# Fitting a nanobody to an Acorus Bet v I/Major latex protein

The surface this nanobody covers is made mostly of two loops and one face of a neighboring helix, with nonpolar side chains among polar and charged ones. It belongs to the target, a Bet v I/Major latex protein domain-containing protein from Acorus.

Target sequence: MVAGVHTEEFTSTVSVEKLWKAGVDDAHNLLPTLLPHVITGVEVIEGSGGPGTLKKFTFTDVVEYKSLTDRVDIYDPANHLFKHSVVEGGLLGTKLKSLVFEIKVEAAGEGGCLVKVKAEYDSIDDSFPTAEEAAKITGNVVGMIKAVEGYLLAN

Starting nanobody: EVQLVESGGGLVQPGGSLRLSCAASGFTLRDNLLAWYRQAPGKGRELVAGISTKGRTHYADSVKGRFTISRDNAKNTLYLQMNSLRPEDTAVYYCAAFDTSDGPIPQYQHWGQGTLVTVSS

This is the structural model for those sequences.
Amino acid sequence: MVAGVHTEEFTSTVSVEKLWKAGVDDAHNLLPTLLPHVITGVEVIEGSGGPGTLKKFTFTDVVEYKSLTDRVDIYDPANHLFKHSVVEGGLLGTKLKSLVFEIKVEAAGEGGCLVKVKAEYDSIDDSFPTAEEAAKITGNVVGMIKAVEGYLLAN
Amino acid sequence: EVQLVESGGGLVQPGGSLRLSCAASGFTLRDNLLAWYRQAPGKGRELVAGISTKGRTHYADSVKGRFTISRDNAKNTLYLQMNSLRPEDTAVYYCAAFDTSDGPIPQYQHWGQGTLVTVSS
């Protein structure tokens, strides 16, 4: 059983407000259009974006799991802080007992931002995750945000 | 210099076959999720097929059973075998590579310039 944390951050020329709106508020609409090779849909099952909101992600057959469900834990647009937990599917129940992500967006440079992503997890088995596997867990959220960033940079 | 170059497009009659190739230079395809996209005149770019690093495949419903995606990591090449072609398959076909070394949701992507397939009735 392994409790762990992995963090990743990157800078963008996109403003904090644009990245927050597209990457957090509008993500469920954008991601299936931006990543159709991996994401077939994102459905808001319950809620309107605040704590307790449930979102179900469905994936193409190239992904080893078919779906996962996220719950919003913290939605703080004033501080651009978003925290969400996987509550069903994905690696939960097979590799992990718990998986929580935190996204923080901060102003950086001349009109850009710094995006910080943290994954907090508790493993079922001591053999998972290796350092490389932990980076992949965080990398999934970073990849989604970078797809949105690419969309915003292209208009 | 990173490049994806498609080839094998052309004019074909309905019911015919074509094989598209996509060769990568400047990087290795081995750690990438690979896909074919297409864009018909006046339409948005749409996914045709995808193949994971482990060989799992996904096809759009419109091509399932007629098209086969495959990869040859030793040759650094992606393929699309297109059989039973129809006029509605007319499009520019694009090769795409998505870096999945950091997980199944890629952080980086590369696109080819496209190859035209015309299926004339």

Residues are numbered sequentially along each chain, not by an antibody scheme. Every structure here, and every gain, loss or tie, is computed rather than measured.

## 1. L33M

Problem: The binder's L33, in CDR1, rests against target H37 and V62. For predicted binding, is L33M an upgrade or a downgrade?

Solution: A large downgrade. The variant has no reliable modelled placement on the target. Leucine's compact, branched shape may fit here better than the longer, more flexible methionine.

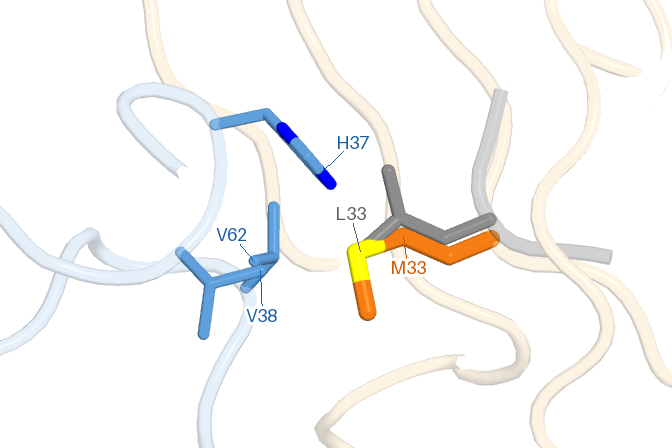
L33M with target H37, V38 and V62, showing the old side chain in gray, the new one in orange and target residues in blue. The close-ups each come from a single predicted structure, whose polar contacts are dashed; the text counts only contacts that most of the models share.

## 2. Y108F

Problem: The binder's Y108, in CDR3, hydrogen-bonds to target K146. Is Y108F likely to hurt the interaction?

Solution: No, predicted binding stays about the same. Lacking the hydroxyl, phenylalanine only grazes K146, so that bond seems to contribute little. Y108 stays.

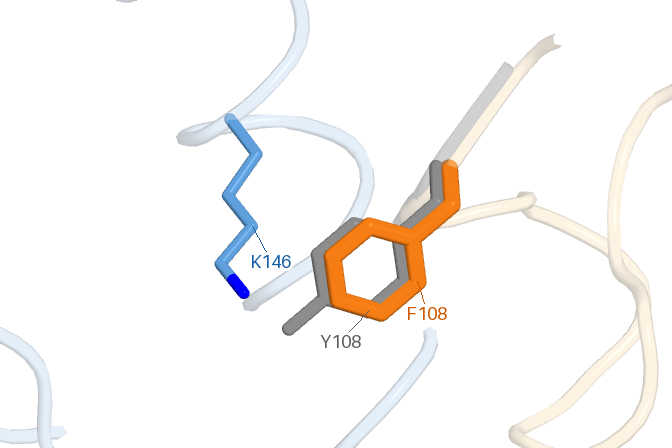
Y108F with target K146.

## 3. S52R

Problem: The binder's S52, in CDR2, lies against target V62. Is the S52R variant predicted to bind more strongly than the best design so far?

Solution: No, far more weakly. No convincing complex emerges, perhaps because a long, charged arginine cannot fit where serine sits.

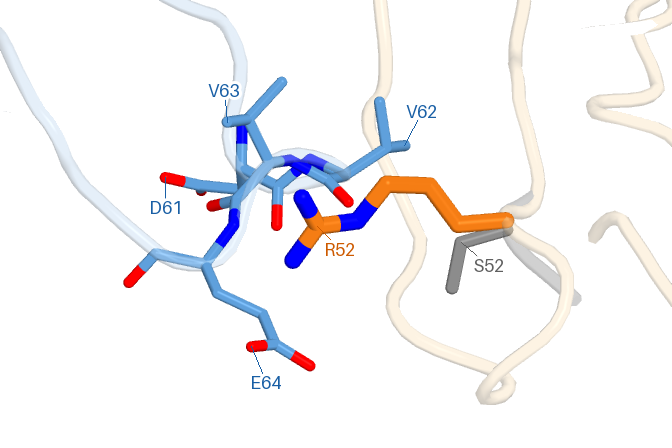
S52R laid onto the earlier design's pose, with target D61, V62, V63 and E64.

## 4. F98G

Problem: The binder's F98, in CDR3, leans on target H37. Is F98G a predicted upgrade or downgrade?

Solution: A steep downgrade, with the binding arrangement left uncertain. Glycine removes the whole side chain, probably leaving a gap beside H37 and loosening the loop.

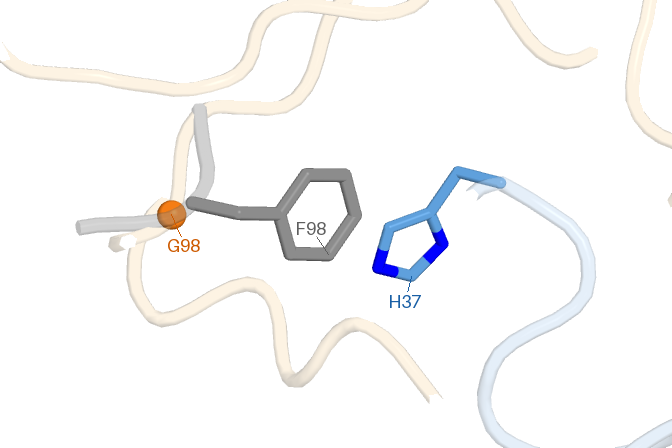
F98G laid onto the earlier design's pose, with target H37.

## 5. Q107L

Problem: In CDR3, the binder's Q107 hydrogen-bonds to target E8 and K146 and touches V142. Would you expect Q107L to hurt the interaction?

Solution: Yes, it is predicted to hurt. Leucine contacts target G139 and V142, but its side chain cannot hydrogen-bond. The charged neighbors apparently prefer glutamine's polar amide.

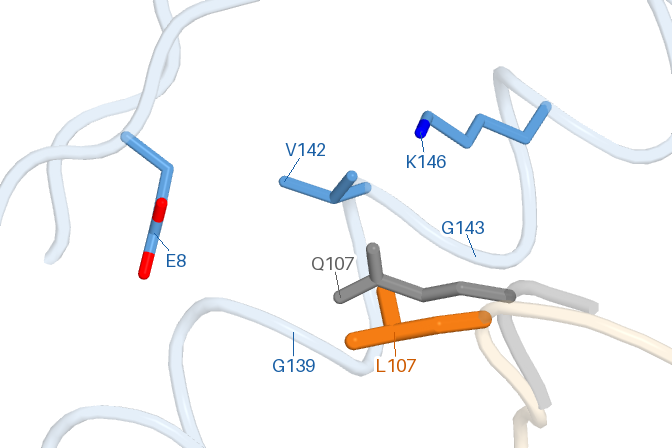
Q107L with target E8, G139, V142, G143 and K146.

## 6. H58T

Problem: The binder's H58, in CDR2, contacts target T60. Is the H58T variant a stronger predicted binder than the best design so far?

Solution: No, about equivalent. Threonine touches both T60 and V62 of the target, suggesting that a ring is unnecessary here. H58 is kept.

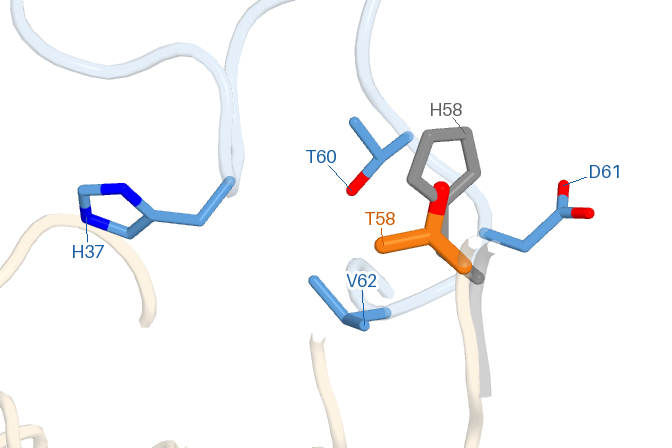
H58T with target H37, T60, D61 and V62.

## 7. F98E

Problem: F98E puts an acid in place of the binder ring that meets target H37. For predicted binding, is it an upgrade or a downgrade?

Solution: A large downgrade, and the nanobody cannot be placed with confidence. Glutamate might seem a partner for histidine, but histidine is mostly uncharged at neutral pH, and losing the ring while partly burying a charge is probably costly.

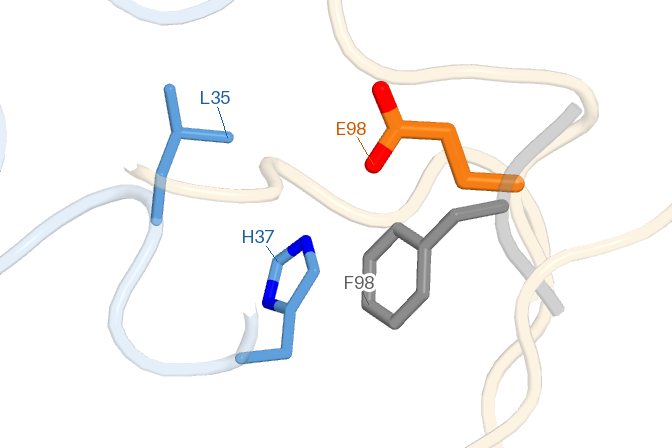
F98E laid onto the earlier design's pose, with target L35 and H37.

## 8. P104H

Problem: The binder's P104, in CDR3, touches N140 on the target helix. Is P104H likely to hurt the interaction?

Solution: No, it is predicted to help, and the variant becomes the best design so far. Histidine lies against target V63, Y65 and N140 and hydrogen-bonds to the last two, while its backbone also bonds to N140. A flat ring that bridges loop and helix plausibly explains the gain.

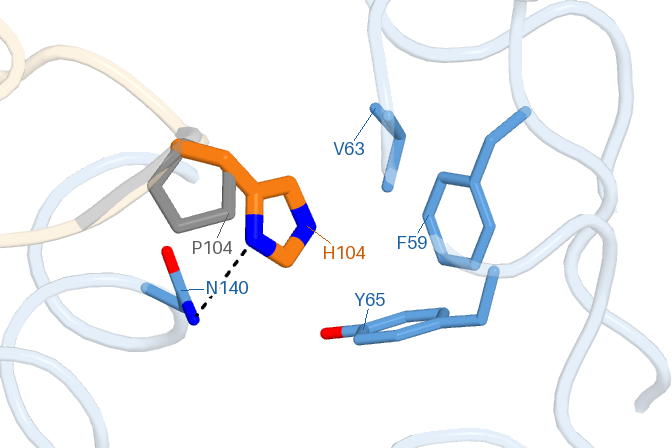
P104H with target F59, V63, Y65 and N140.

## 9. R56S

Problem: The binder's R56, in CDR2, hydrogen-bonds to the backbone of target D61 and rests on V62. Does R56S give stronger predicted binding than the best design so far?

Solution: No, much weaker. The modelled complex is unreliable, but a reasonable guess is that serine is too short to cover V62.

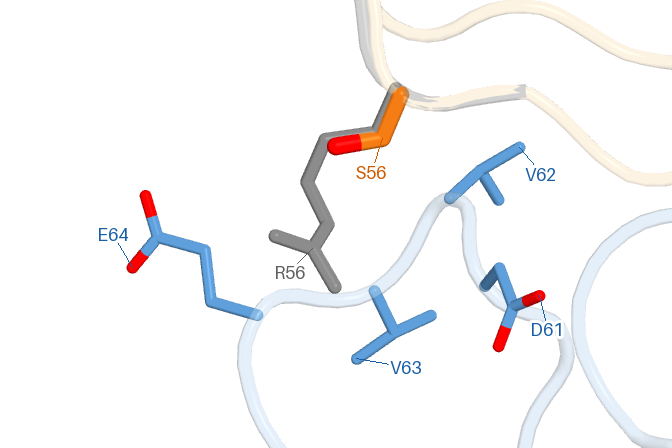
R56S laid onto the earlier design's pose, with target D61, V62, V63 and E64.

## 10. F98T

Problem: F98T swaps the binder's ring beside target H37 for a small, branched, uncharged side chain. Is this a predicted upgrade or downgrade?

Solution: A severe downgrade, again without a dependable placement. Glycine, glutamate and threonine all fare poorly, which points to a need for phenylalanine's broad nonpolar surface.

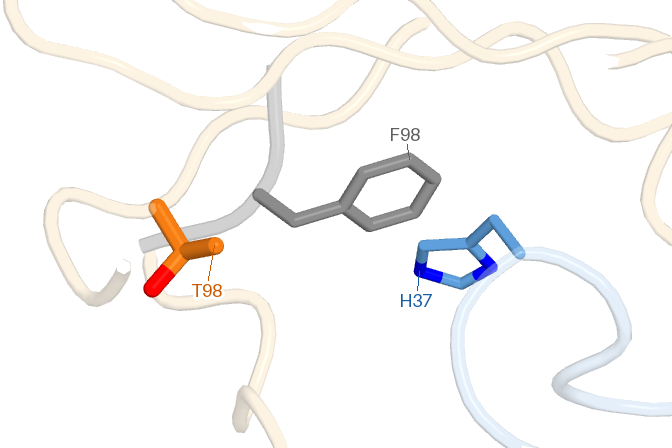
F98T with target H37.

## 11. D102Q

Problem: The binder's D102, in CDR3, only brushes target A135, K136, G139 and N140. Could you say whether D102Q is likely to hurt the interaction?

Solution: It should actually help, according to the prediction, and it joins P104H in the best design so far. Glutamine brushes the same residues just as lightly, so the contacts do not explain the gain.

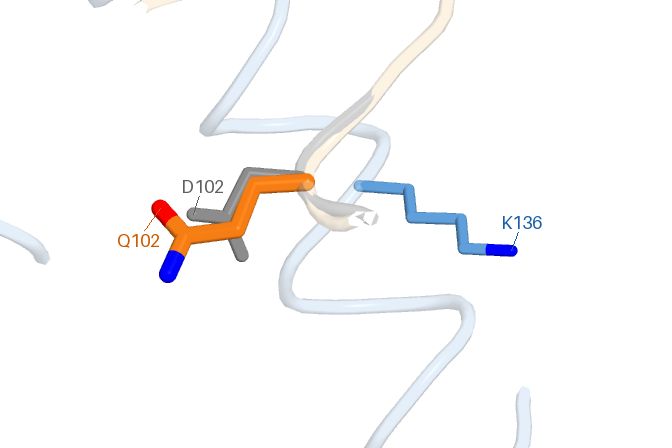
D102Q with target K136.

## 12. R56L

Problem: In the current model, the binder's R56 lies against target D61 and V62. Is the R56L variant a stronger predicted binder than the best design so far?

Solution: No, roughly equivalent, so R56 stays. Leucine keeps the contact with V62. Set beside the serine result, this suggests that nonpolar bulk matters more here than arginine's charge.

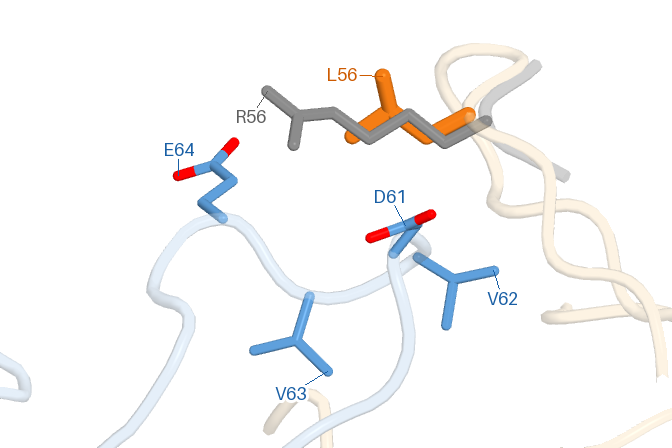
R56L with target D61, V62, V63 and E64.

## 13. I105Y

Problem: The binder's I105, in CDR3, nestles among target V38, I39, N140, G143 and M144, and its backbone hydrogen-bonds to N140. For predicted binding, is I105Y an upgrade or a downgrade?

Solution: A large downgrade. Tyrosine keeps those neighbors and adds target L35, but the backbone bond disappears. Binder K54 also loses its salt bridge to target E64, and binder H104 loses its packing and hydrogen bond with target Y65. The bigger side chain seems to push the interface out of alignment.

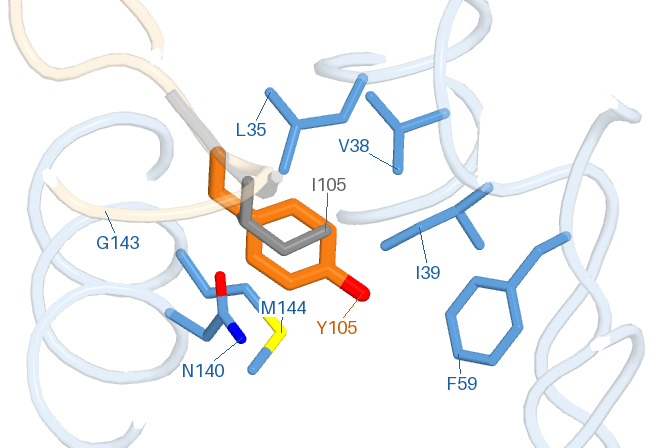
I105Y with target L35, V38, I39, F59, N140, G143 and M144.

## 14. H104R

Problem: The binder's H104 contacts target V63, Y65 and N140, hydrogen-bonding to the last two. Is H104R likely to hurt the interaction?

Solution: Yes, predicted binding weakens. Arginine keeps the Y65 contact and the backbone bond to N140, and forms a salt bridge with target E64, but binder K54 loses its own bridge to E64. Binder I105 and P106 gain contacts with target L35 and H37, respectively. These changes apparently fail to make up for the ring's fit against V63 and N140.

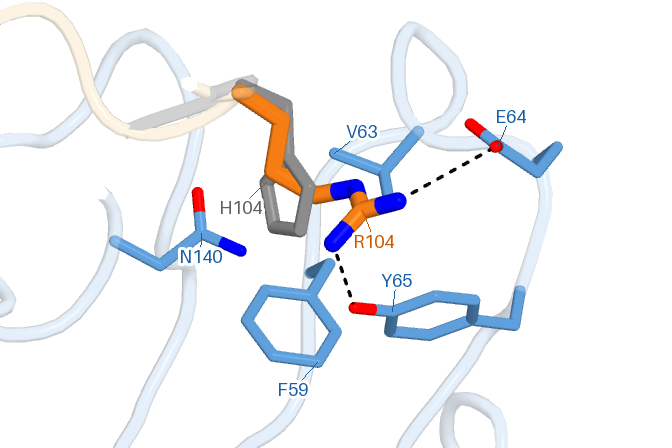
H104R with target F59, V63, E64, Y65 and N140.

## 15. H104F

Problem: H104F replaces the binder's polar ring beside target V63, Y65 and N140 with a nonpolar one. Is the variant predicted to bind more strongly than the best design so far?

Solution: Yes, more strongly, and the replacement is carried forward. Phenylalanine gives up the side-chain hydrogen bonds but keeps those neighbors and the backbone bond to N140, and it reaches target F59. Binder P106 shifts from target V38 to H37. Aromatic packing seems worth more in this patch than histidine's hydrogen bonds.

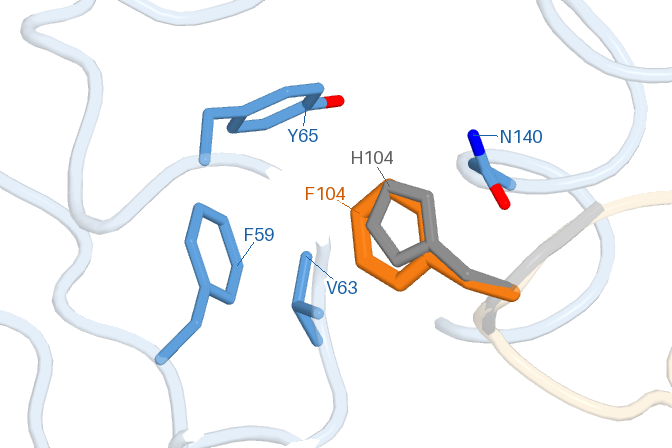
H104F with target F59, V63, Y65 and N140.

## 16. G103V

Problem: The binder's G103, in CDR3, makes only glancing contact with target K136 and N140. Is G103V a predicted upgrade or downgrade?

Solution: A large downgrade. Valine presses against both residues, but binder P106 leaves target H37, and binder Q107 loses hydrogen bonds to target K146 and the G139 backbone. The loop may need glycine's small size or backbone freedom to seat its other residues.

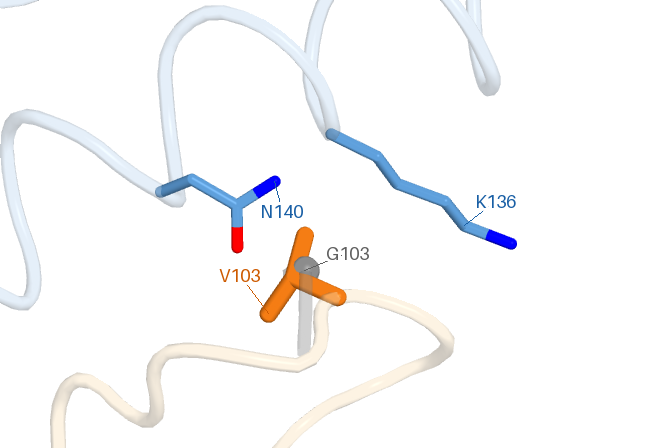
G103V with target K136 and N140.

## 17. S52G

Problem: S52G removes the small binder side chain that rests on target V62. Would you expect it to hurt the interaction?

Solution: No, predicted binding is about unchanged, and S52 stays. Glycine scarcely reaches V62, while binder R56 gains contact with target E64 and loses its bond to the D61 backbone. Given the arginine result, smallness seems to matter more here than serine's hydroxyl.

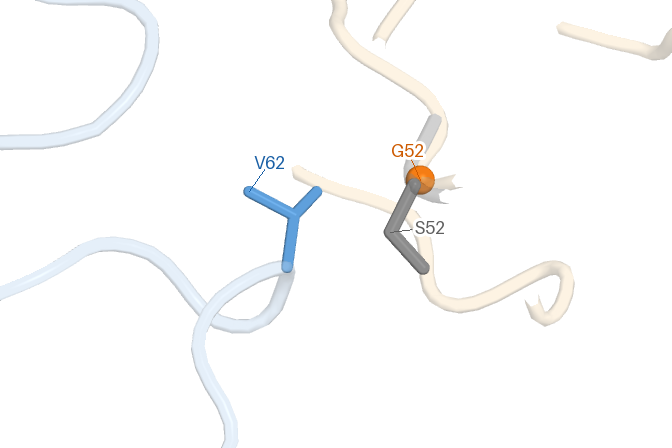
S52G with target V62.

## The resulting design

The best design overall carries D102Q and P104F, the latter reached by way of histidine. Its predicted binding is far better than the starting nanobody's, and its interface is modelled with confidence.

Final sequence: EVQLVESGGGLVQPGGSLRLSCAASGFTLRDNLLAWYRQAPGKGRELVAGISTKGRTHYADSVKGRFTISRDNAKNTLYLQMNSLRPEDTAVYYCAAFDTSQGFIPQYQHWGQGTLVTVSS

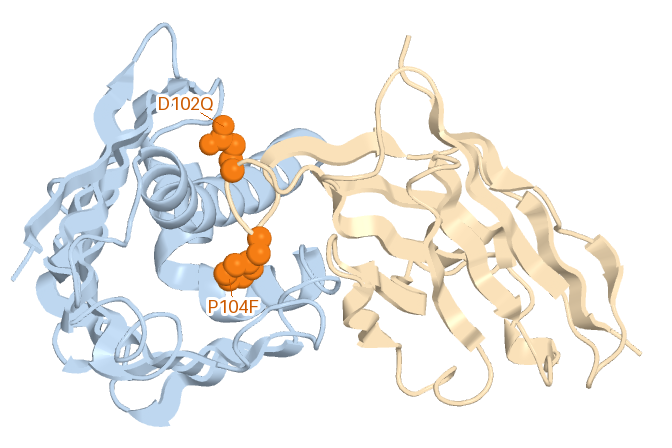
The whole final complex, with the target in pale blue, the binder in pale orange and the side chains that differ from the start as orange spheres.

## What this target wants from a binder

The predictions favor a CDR3 that sets nonpolar side chains between the target's loops and helix. Binder position 104 does best with phenylalanine against target F59, V63 and Y65, and position 105 prefers isoleucine to the larger tyrosine, with both backbones hydrogen-bonded to target N140. Around them, the binder fares better with glutamine at 102, glycine at 103 and a hydrogen-bonding glutamine at 107.

Target H37 is best served by binder F98 and L33, alongside framework Y37 and L47, which remain untested. Near target V62, the predictions favor a small binder residue at 52 and a substantial one, arginine or leucine, at 56. Binder positions 58 and 108 tolerate the replacements tried.

The predictions argue against stripping the ring from binder position 98, putting methionine at 33, shrinking 56 to serine, or adding bulk at 52, 103 or 105. They favor a new contact when the rest of the interface stays largely in place.